# Designing a minibinder for a Bacillota nucleotidyltransferase domain protein

The target is a polymerase beta nucleotidyltransferase domain-containing protein from Bacillota, and the sequence shown may be just one domain of it.

Target sequence: MDKELLDRFKAFLIKKDNIVFAYVFGSFVSGTQTKDSDVDFAVYLSKVDIDAAEYLGMKVELMDIAKRDVDIVILNSANPLVKNEIFGSGVRLFSKDEELESDFIVKSLFEYEDMKKYYKLSYDTMIERLRKEVSDNG

The binding site is mostly helical, mixing exposed hydrophobic side chains with many charged ones. The binder is a helical miniprotein of 94 residues.

Starting binder: MESKEEIVDKFAEKIFKFFKMVKGHDPKIVLEKLEKYAEERNGKTSKALKGLIKFLRVYIAENDNSDDDKKIFEKIKKIVKKSGKYEEMYKELQ

Modelled complex:
């Protein structure tokens, strides 16, 4: 993993007043990247109200640093499965508020476990409905 | 049907994954937050998260700041084995 490149990502993102903490995740940090692989970023915003121009501007600057395409996940609204991956295998670039970050991570663990139960129930319900429809029409 | 050892390993892997998510933070602060949220949920906390809480209590008490993943995983397995709740663990893996 390229430490100099990570420092450059950090230096750019940490200057954004609206970003409280940030991660890099995905193939870039796992060591499975190719020259054409996207770099995946995750950011937590102090104000979730980011407009499209601000988002795109950040993406363009990160692409210039990375010399490849990038993706940016907004952690504030990310689903629990995505958050679980980011925190489980990602690399933290920086945090401006360790207390807020640790609270968010701990909450995501509970959300992940709740979401897992919900998805199982939803899947079981759907399968039961399909079995019922087949039986009634046959 | 999975063996007891396979169930223990899979459950310990889940706890270990959660530990890695919080490893970069002060374990005392993390433990306080985990216990607070677990208490607020009035017993609805998963066995895996309860396992993480038990592991962190041991981790802090032993004053062990090791980053050796293999040693941490083996310590988690010992805690899981002591629980002896294999049927509940099996349901969690479903």
């Amino acid at each position: 993993m390229d430490k100099e490149l990570l420092d450059r990502f950090k230096a750019f993102l940490i200057k954004k007043d609206n970003i409280v903490f940030a991660y890099v995740f995905g193939s870039f940090v796992s060591g499975t990247q190719t020259k054409d692989s996207d770099v995946d970023f995750a950011v937590y915003l102090s104000k979730v109200d980011i407009d499209a121009a601000e988002y795109l501007g950040m993406k363009v600057e990160l692409m210039d640093i990375a010399k490849r395409d990038v993706d940016i996940v907004i952690l504030n609204s990310a689903n629990p499965l995505v958050k679980n991956e980011i925190f489980g295998s990602g690399v933290r670039l920086f945090s401006k508020d360790e207390e807020l970050e640790s609270d968010f991570i701990v909450k995501s663990l509970f959300e992940y476990e709740d979401m897992k139960k919900y998805y199982k129930l939803s899947y079981d319900t759907m399968i039961e409905r399909l079995r019922k429809e087949v039986s009634d029409n046959g | 049907m999975e063996s007891k050892e396979e169930i223990v390993d899979k459950f310990a892997e889940k706890i270990f994954k959660f530990f890695k998510m919080v490893k970069g933070h002060d374990p005392k602060i993390v433990l306080e937050k985990l216990e607070k949220y677990a208490e607020e949920r009035n017993g609805k906390t998963s066995k895996a998260l309860k396992g993480l809480i038990k592991f962190l209590r041991v981790y802090i008490a032993e004053n062990d700041n090791s980053d050796d993943d293999k040693k941490i995983f083996e310590k988690i397995k010992k805690i899981v084995k002591k629980s002896g709740k294999y049927e509940e663990m099996y349901k969690e893996l479903q």

At the outset, binder helix 2 lies against target Asp103, Val106 and Phe110, while helix 1 reaches target Phe87, Leu109 and Glu113. All structures and binding effects here are computed rather than measured, so they may be mistaken. Each mutant is made from, and compared with, the best design so far, called the parent.

## Mutant 1: p.Lys17Val

What does valine do in place of lysine in binder helix 1?

Result: The predicted effect is negative, and the parent stays. Neither residue makes a lasting contact with the target, so contacts do not explain the decline. Valine's lower preference for helices is one possible cause.

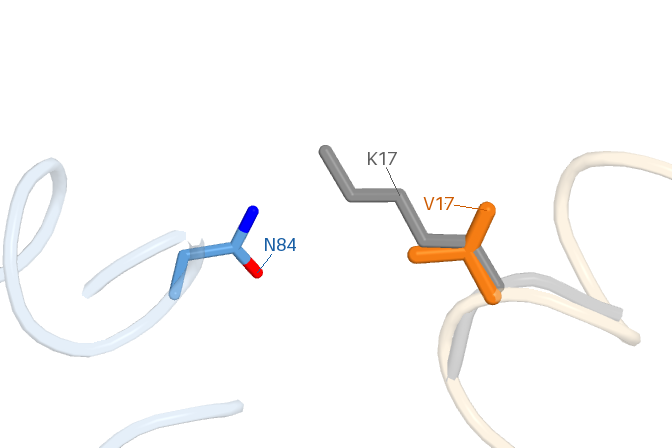
The p.Lys17Val site near target Asn84, with the old side chain gray, the new one orange and target residues blue, as in all the close-ups. These views use one predicted model apiece and draw its polar contacts as dashes; the description keeps to bonds found in a majority of the models.

## Mutant 2: p.Leu34Met/p.Arg41Ala

How does binder helix 2 respond to methionine and alanine at these positions?

Result: The mutant is a far poorer predicted binder and is dropped. In the parent, Leu34 rests on target Val106 and Phe110, while Arg41 covers Phe110 and forms a salt bridge with target Asp114. The mutant has no reliable docked structure. Disturbed packing around Phe110 may be responsible, but the replacements cannot be judged separately.

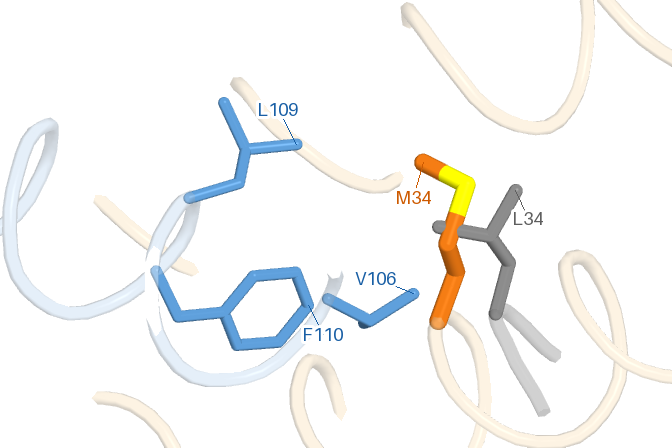
The p.Leu34Met replacement with target Val106, Leu109 and Phe110.

## Mutant 3: p.His25Tyr/p.Leu49Tyr

What happens with tyrosines in the binder's first loop and in helix 3?

Result: The modelled interaction gets much weaker, so neither is kept. The parent's His25 lies against target Glu101 and Ile105, and its Leu49 against target Leu109, Phe110 and Glu113. With the tyrosines, the binder cannot be placed with confidence. Either larger ring might crowd the interface.

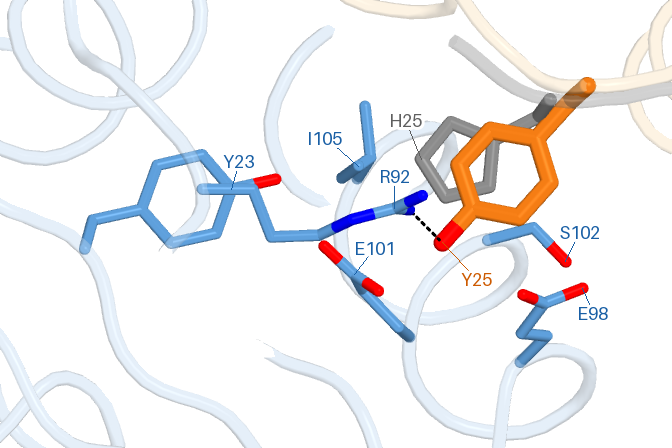
The p.His25Tyr replacement among target residues including Arg92, Glu101 and Ile105.

## Mutant 4: p.Leu34Arg/p.Ser46Val

How do arginine in binder helix 2 and valine in the following loop fare?

Result: The predicted effect is strongly negative, and the parent stands. No trustworthy pose emerges. Arginine puts a charge where Leu34 meets hydrophobic target Val106 and Phe110, and valine lacks the hydroxyl with which Ser46 can hydrogen-bond to target Glu113. Either change could account for the loss.

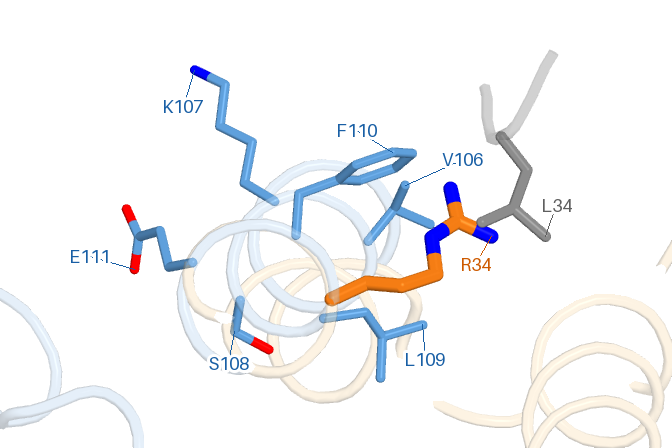
The p.Leu34Arg replacement, laid onto the parent's pose, near target Val106, Leu109 and Phe110.

## Mutant 5: p.Met21Gln

What follows when glutamine replaces methionine in binder helix 1?

Result: The modelled interaction gets stronger, and this mutant becomes the parent. Met21 packs against target Asn84, Phe87, Gly88 and Leu109. Gln21 gives up Leu109 but keeps the others and adds a hydrogen bond to Asn84. Elsewhere, binder Lys33 loses touch with target Ser102. Glutamine probably suits this partly polar spot because it combines methionine's reach with an amide tip.

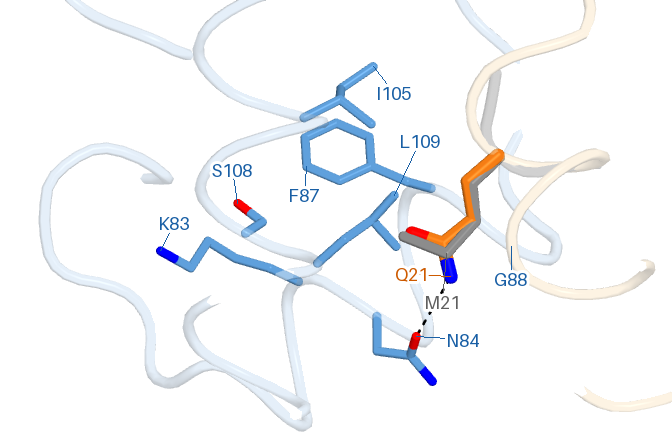
The p.Met21Gln replacement with target residues including Asn84, Phe87, Gly88 and Leu109.

## Mutant 6: p.Leu49Ile

Does it matter which of these isomers sits in binder helix 3?

Result: The predicted effect is neutral, and leucine stays. Ile49 still meets target Phe110 and Glu113 but no longer touches Leu109. That contact appears dispensable when a similar hydrophobic side chain fills the position.

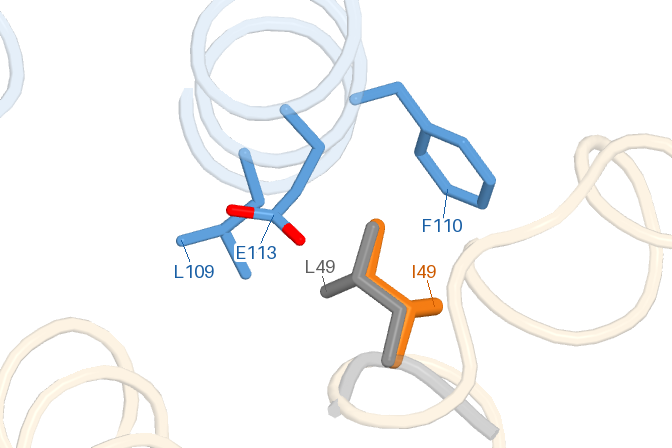
The p.Leu49Ile replacement with target Leu109, Phe110 and Glu113.

## Mutant 7: p.Ile29Lys

What does an added positive charge do in binder helix 2?

Result: Predicted binding hardly changes, so the parent is retained. Ile29 only grazes target Glu99 and Ser102, and Lys29 merely brushes Glu99. Binder His25 and Lys33 gain contact with Ser102, while Lys33 loses its packing on Glu99 and its salt bridge to target Asp103. These shifts may offset one another.

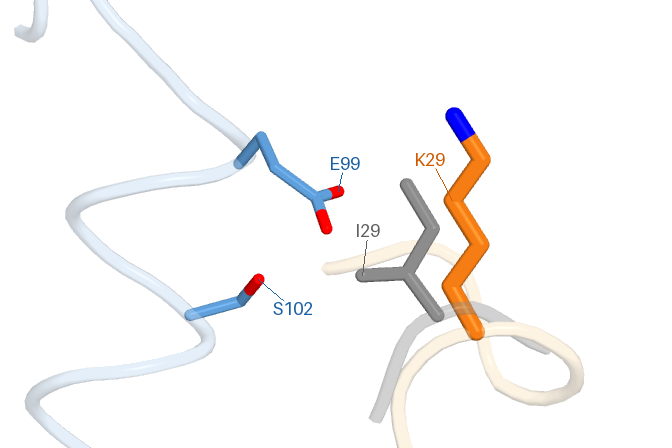
The p.Ile29Lys replacement beside target Glu99 and Ser102.

## Mutant 8: p.His25Gly/p.Leu49Tyr

How does glycine in the binder's first loop combine with tyrosine in helix 3?

Result: This is a much poorer predicted binder, and it is discarded. The parent's His25 hydrogen-bonds to target Arg92 and lies on Glu101 and Ile105, whereas Gly25 only skims Glu98, Ser102 and Ile105. Tyr49 keeps leucine's partners, but binder Leu34 and Thr45 leave target Phe110, and binder Phe18 leaves target Tyr112.

Binder Gln21 gains contact with target Leu109 and the Gly24 backbone bonds to target Arg92, though binder Asp26 now sits near the like charge of target Glu98. An emptied loop site, a ring that displaces its neighbors, or both could explain the outcome.

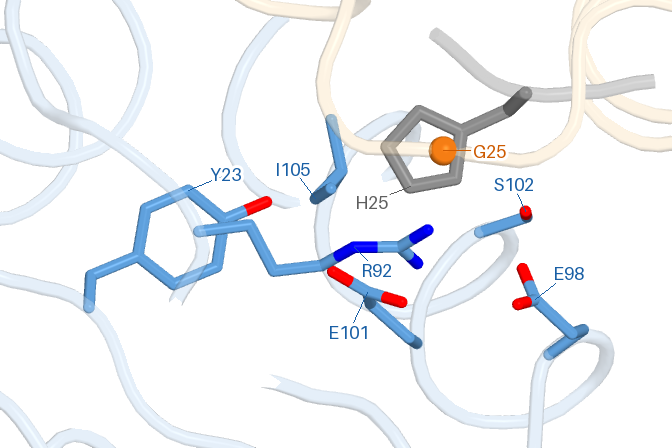
The p.His25Gly replacement among target residues including Arg92, Glu101 and Ile105.

## Mutant 9: p.Gln21Asn/p.Glu92Tyr

What comes of asparagine in binder helix 1 with tyrosine in helix 5?

Result: The modelled interaction weakens sharply, and the parent remains. Tyrosine removes the negative charge of binder Glu92 near target Glu113, while asparagine shortens the side chain that bonds to target Asn84. The complex is too uncertain to show new contacts, and this pair alone cannot reveal which replacement matters.

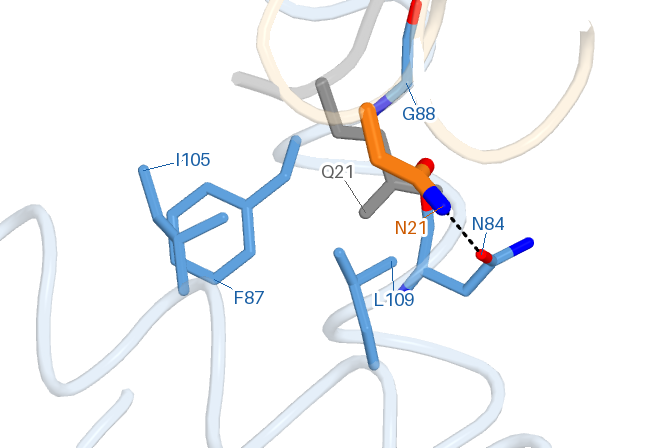
The p.Gln21Asn replacement with target residues including Asn84, Phe87 and Gly88.

## Mutant 10: p.Ser46Pro/p.Ser66Asp

What happens when two binder loop serines become proline and aspartate?

Result: Predicted binding is about the same, and neither replacement is carried forward. Pro46 still rests against target Glu113 but cannot make serine's hydrogen bond, suggesting that the bond is not essential. Position 66 has no steady target contact with either residue.

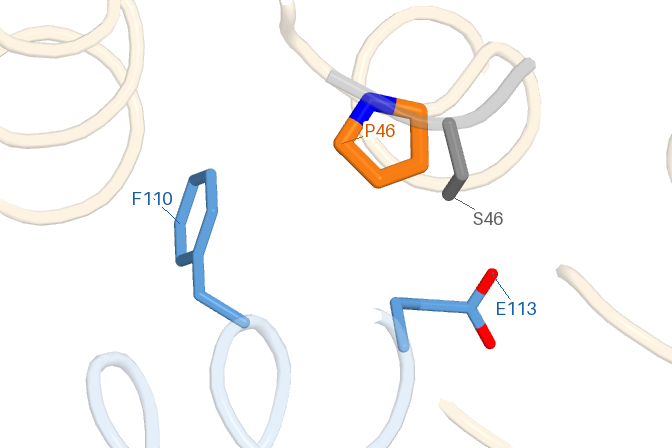
The p.Ser46Pro replacement beside target Phe110 and Glu113.

## Mutant 11: p.Phe18Tyr/p.Lys33His

How do tyrosine in binder helix 1 and histidine in helix 2 perform?

Result: The predicted effect is neutral, leaving the parent in place. Tyr18 keeps phenylalanine's contacts with target Leu109, Tyr112 and Glu113 and adds a hydrogen bond to Glu113. His33 trades lysine's salt bridges with target Glu99 and Asp103 for hydrogen bonds to Ser102, Asp103 and the Glu99 backbone.

Binder Lys36 now pairs with target Asp103, and binder His25 engages target Glu98 and Ser102, while binder Gln21 packs less against target Asn84. The new polar contacts seem only to make up for those lost.

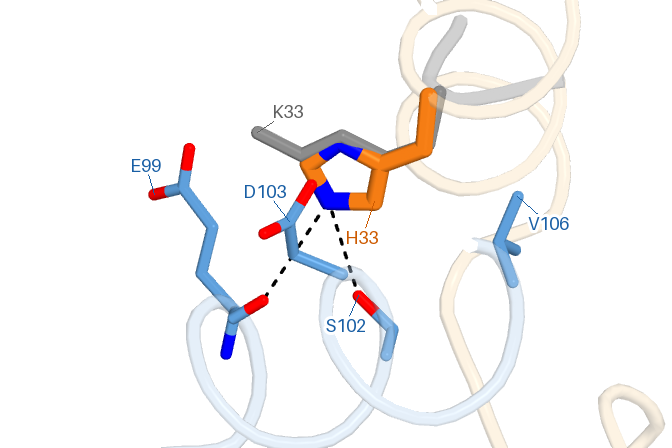
The p.Lys33His replacement with target Glu99, Ser102, Asp103 and Val106.

## Mutant 12: p.Gln21Asn

What does asparagine in binder helix 1 do on its own?

Result: The predicted effect is strongly negative, so glutamine stays. No dependable pose is found, and this replacement alone is enough to produce a loss like that of mutant 9. Asparagine is one methylene shorter and probably cannot both reach target Asn84 and pack on Phe87 and Gly88. Since methionine also supports docking, length seems to matter more than the amide.

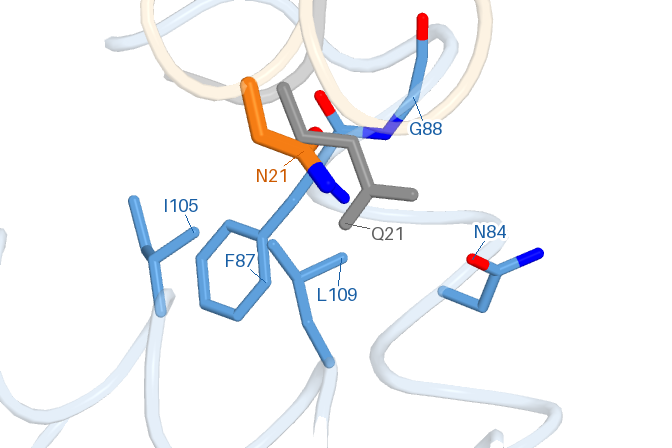
The p.Gln21Asn replacement, laid onto the parent's pose, near target Asn84, Phe87 and Gly88.

## Mutant 13: p.His25Thr/p.Lys33Asn

How do smaller polar residues fare in the binder's first loop and helix 2?

Result: The mutant is a far poorer predicted binder and is set aside. Its placement on the target is uncertain. Threonine may not span histidine's contacts with target Arg92, Glu101 and Ile105, and asparagine cannot form lysine's salt bridges to target Glu99 and Asp103. Their separate effects are unknown.

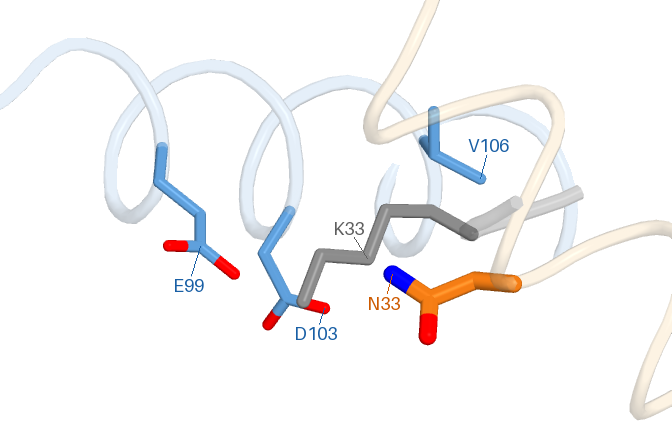
The p.Lys33Asn replacement, laid onto the parent's pose, with target Glu99, Asp103 and Val106.

## Mutant 14: p.Phe18Gln/p.Asp67Tyr

What is the effect of glutamine in binder helix 1 with tyrosine in a loop?

Result: The modelled interaction is essentially unchanged, and the parent is kept. Gln18 retains contact with target Leu109, loses Tyr112, and hydrogen-bonds to Glu113 instead of packing on it. Binder Ser46 loses its own bond to Glu113, and neither residue at 67 engages the target steadily. A ring at 18 therefore appears optional.

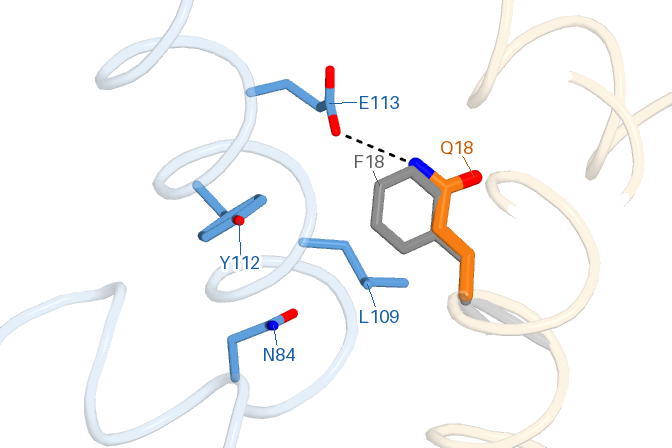
The p.Phe18Gln replacement with target Asn84, Leu109, Tyr112 and Glu113.

## Mutant 15: p.Gln21Pro/p.Glu92Leu

How does the binder take proline in helix 1 and leucine in helix 5?

Result: Predicted binding gets much weaker, and both are rejected. The binder has no convincing docked position. Leucine removes a like charge near target Glu113, but proline cannot make glutamine's bond to target Asn84 and tends to distort helices. Proline is the likelier cause, though it is not tested alone.

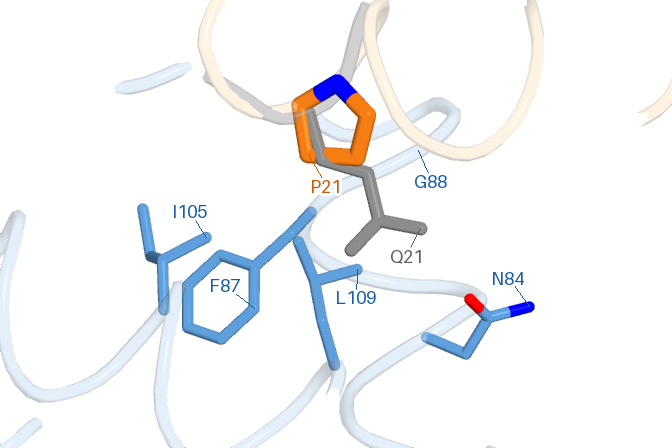
The p.Gln21Pro replacement, laid onto the parent's pose, near target Asn84, Phe87 and Gly88.

## Mutant 16: p.Ser46Arg

What does arginine do in the loop after binder helix 2?

Result: The predicted effect is heavily negative, and serine stays. Ser46 sits against target Glu113 and hydrogen-bonds to it. Arginine offers a complementary charge, yet no reliable complex emerges. Because compact proline is tolerated here, lack of room is a plausible reason.

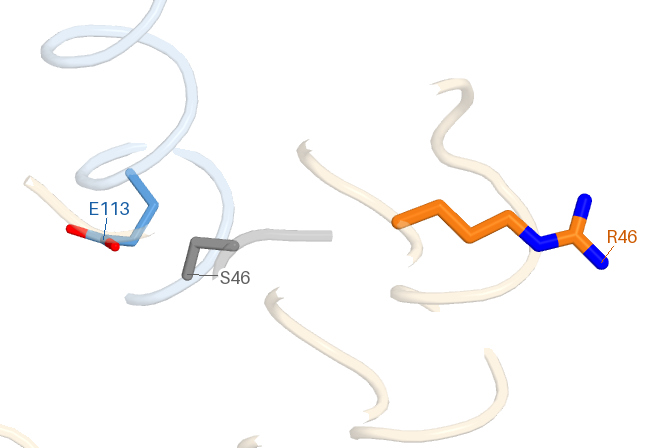
The p.Ser46Arg replacement, laid onto the parent's pose, beside target Glu113.

## Mutant 17: p.Lys14His/p.Arg41Met

What happens when basic residues in binder helices 1 and 2 become histidine and methionine?

Result: This mutant is a comparable predicted binder, so the parent continues. Lys14 forms a salt bridge with target Glu113 but lies near the like charge of target Lys116, whereas His14 hydrogen-bonds to both. Met41 keeps arginine's packing on target Phe110 without the Asp114 salt bridge, and binder Lys36 gains a bridge to target Asp103. The original charge pairs appear replaceable.

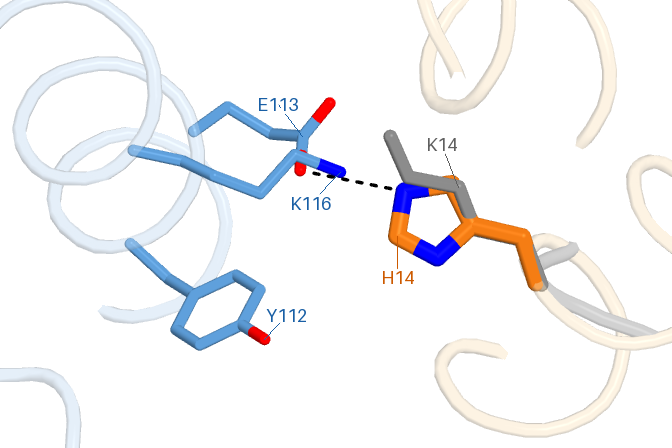
The p.Lys14His replacement with target Tyr112, Glu113 and Lys116.

## Mutant 18: p.Gly24His/p.His25Leu

How does a histidine and leucine pair fare in the binder's first loop?

Result: The mutant is a better predicted binder and becomes the parent. Gly24 hardly reaches target Arg92, but His24 packs against it and hydrogen-bonds to target Tyr23 and Glu101. Leu25 gives up histidine's Arg92 bond and Ile105 contact, lying instead on target Glu98, Glu101 and Ser102. Binder Gln21 loses some packing on target Asn84.

The loop seems to divide the work, with histidine supplying polar bonds and leucine covering the stems of the glutamates. The credit belongs to the pair.

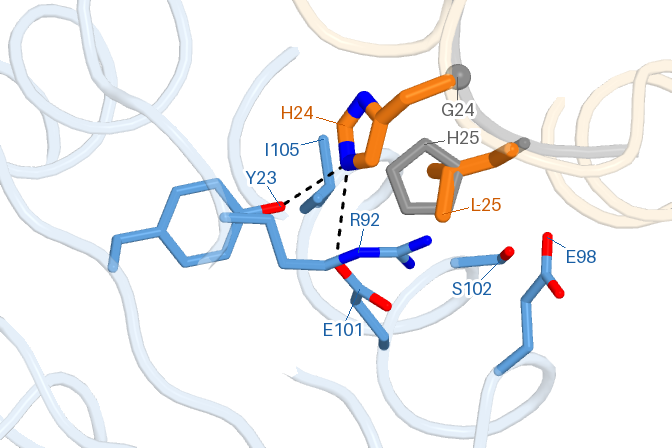
The p.Gly24His/p.His25Leu replacements with target residues including Tyr23, Arg92, Glu98 and Glu101.

## Mutant 19: p.Leu25Tyr

What does tyrosine do at this position in the binder's first loop?

Result: The modelled interaction gets far weaker, and leucine stays. Tyr25 keeps leucine's contacts, adds target Ile105 and hydrogen-bonds to target Glu101, while binder Lys33 regains target Ser102. However, binder His24 loses its bonds to target Tyr23 and Glu101. The larger residue apparently makes its contacts at its neighbor's expense.

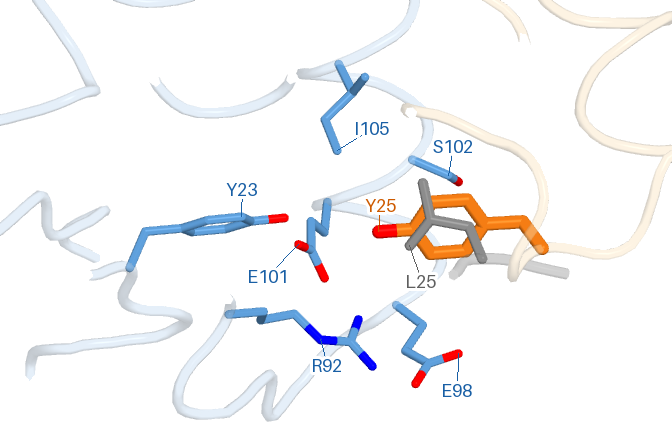
The p.Leu25Tyr replacement among target residues including Tyr23, Glu101 and Ile105.

## What this target wants from a binder

The best design is mutant 18, which carries p.Met21Gln/p.Gly24His/p.His25Leu. It is a far better predicted binder than the starting design, with a confidently modelled interface.

Final binder: MESKEEIVDKFAEKIFKFFKQVKHLDPKIVLEKLEKYAEERNGKTSKALKGLIKFLRVYIAENDNSDDDKKIFEKIKKIVKKSGKYEEMYKELQ

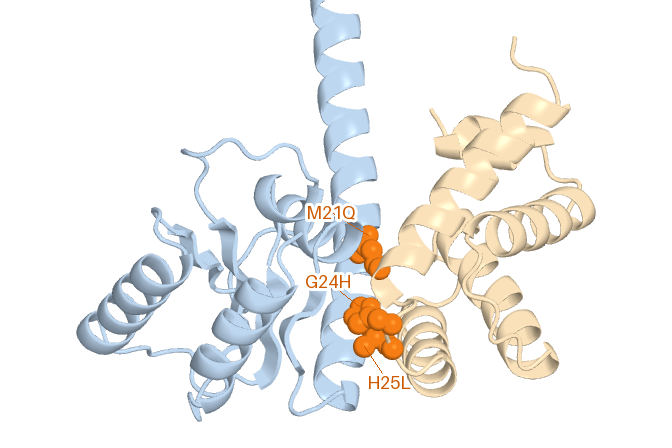
The whole final complex, with the target pale blue, the binder pale orange and side chains that differ from the start as orange spheres.

The predictions favor a long, unbranched side chain at binder position 21, ideally glutamine, to bond with target Asn84 while covering Phe87 and Gly88. In the adjoining loop, they favor His24 facing target Tyr23, Arg92 and Glu101, paired with medium-sized Leu25.

The modelled hydrophobic center is target Val106, Leu109 and Phe110, covered by binder Leu34, Tyr37 and an aliphatic residue at 49, with a long side chain at 41. Tyr37 also bonds to target Asp103 but is never varied. Binder positions 14, 18 and 33 accept some alternatives that bond to the nearby acidic residues, without predicted gain, and position 46 seems to need a compact residue.

The predictions argue against asparagine at 21, tyrosine at 25 and arginine at 46, each unfavorable on its own. Proline at 21, small residues at 25, tyrosine at 49 and replacements of Leu34 are suspect, though tested only in pairs. Overall, they favor side chains that reach their partners without displacing neighboring contacts.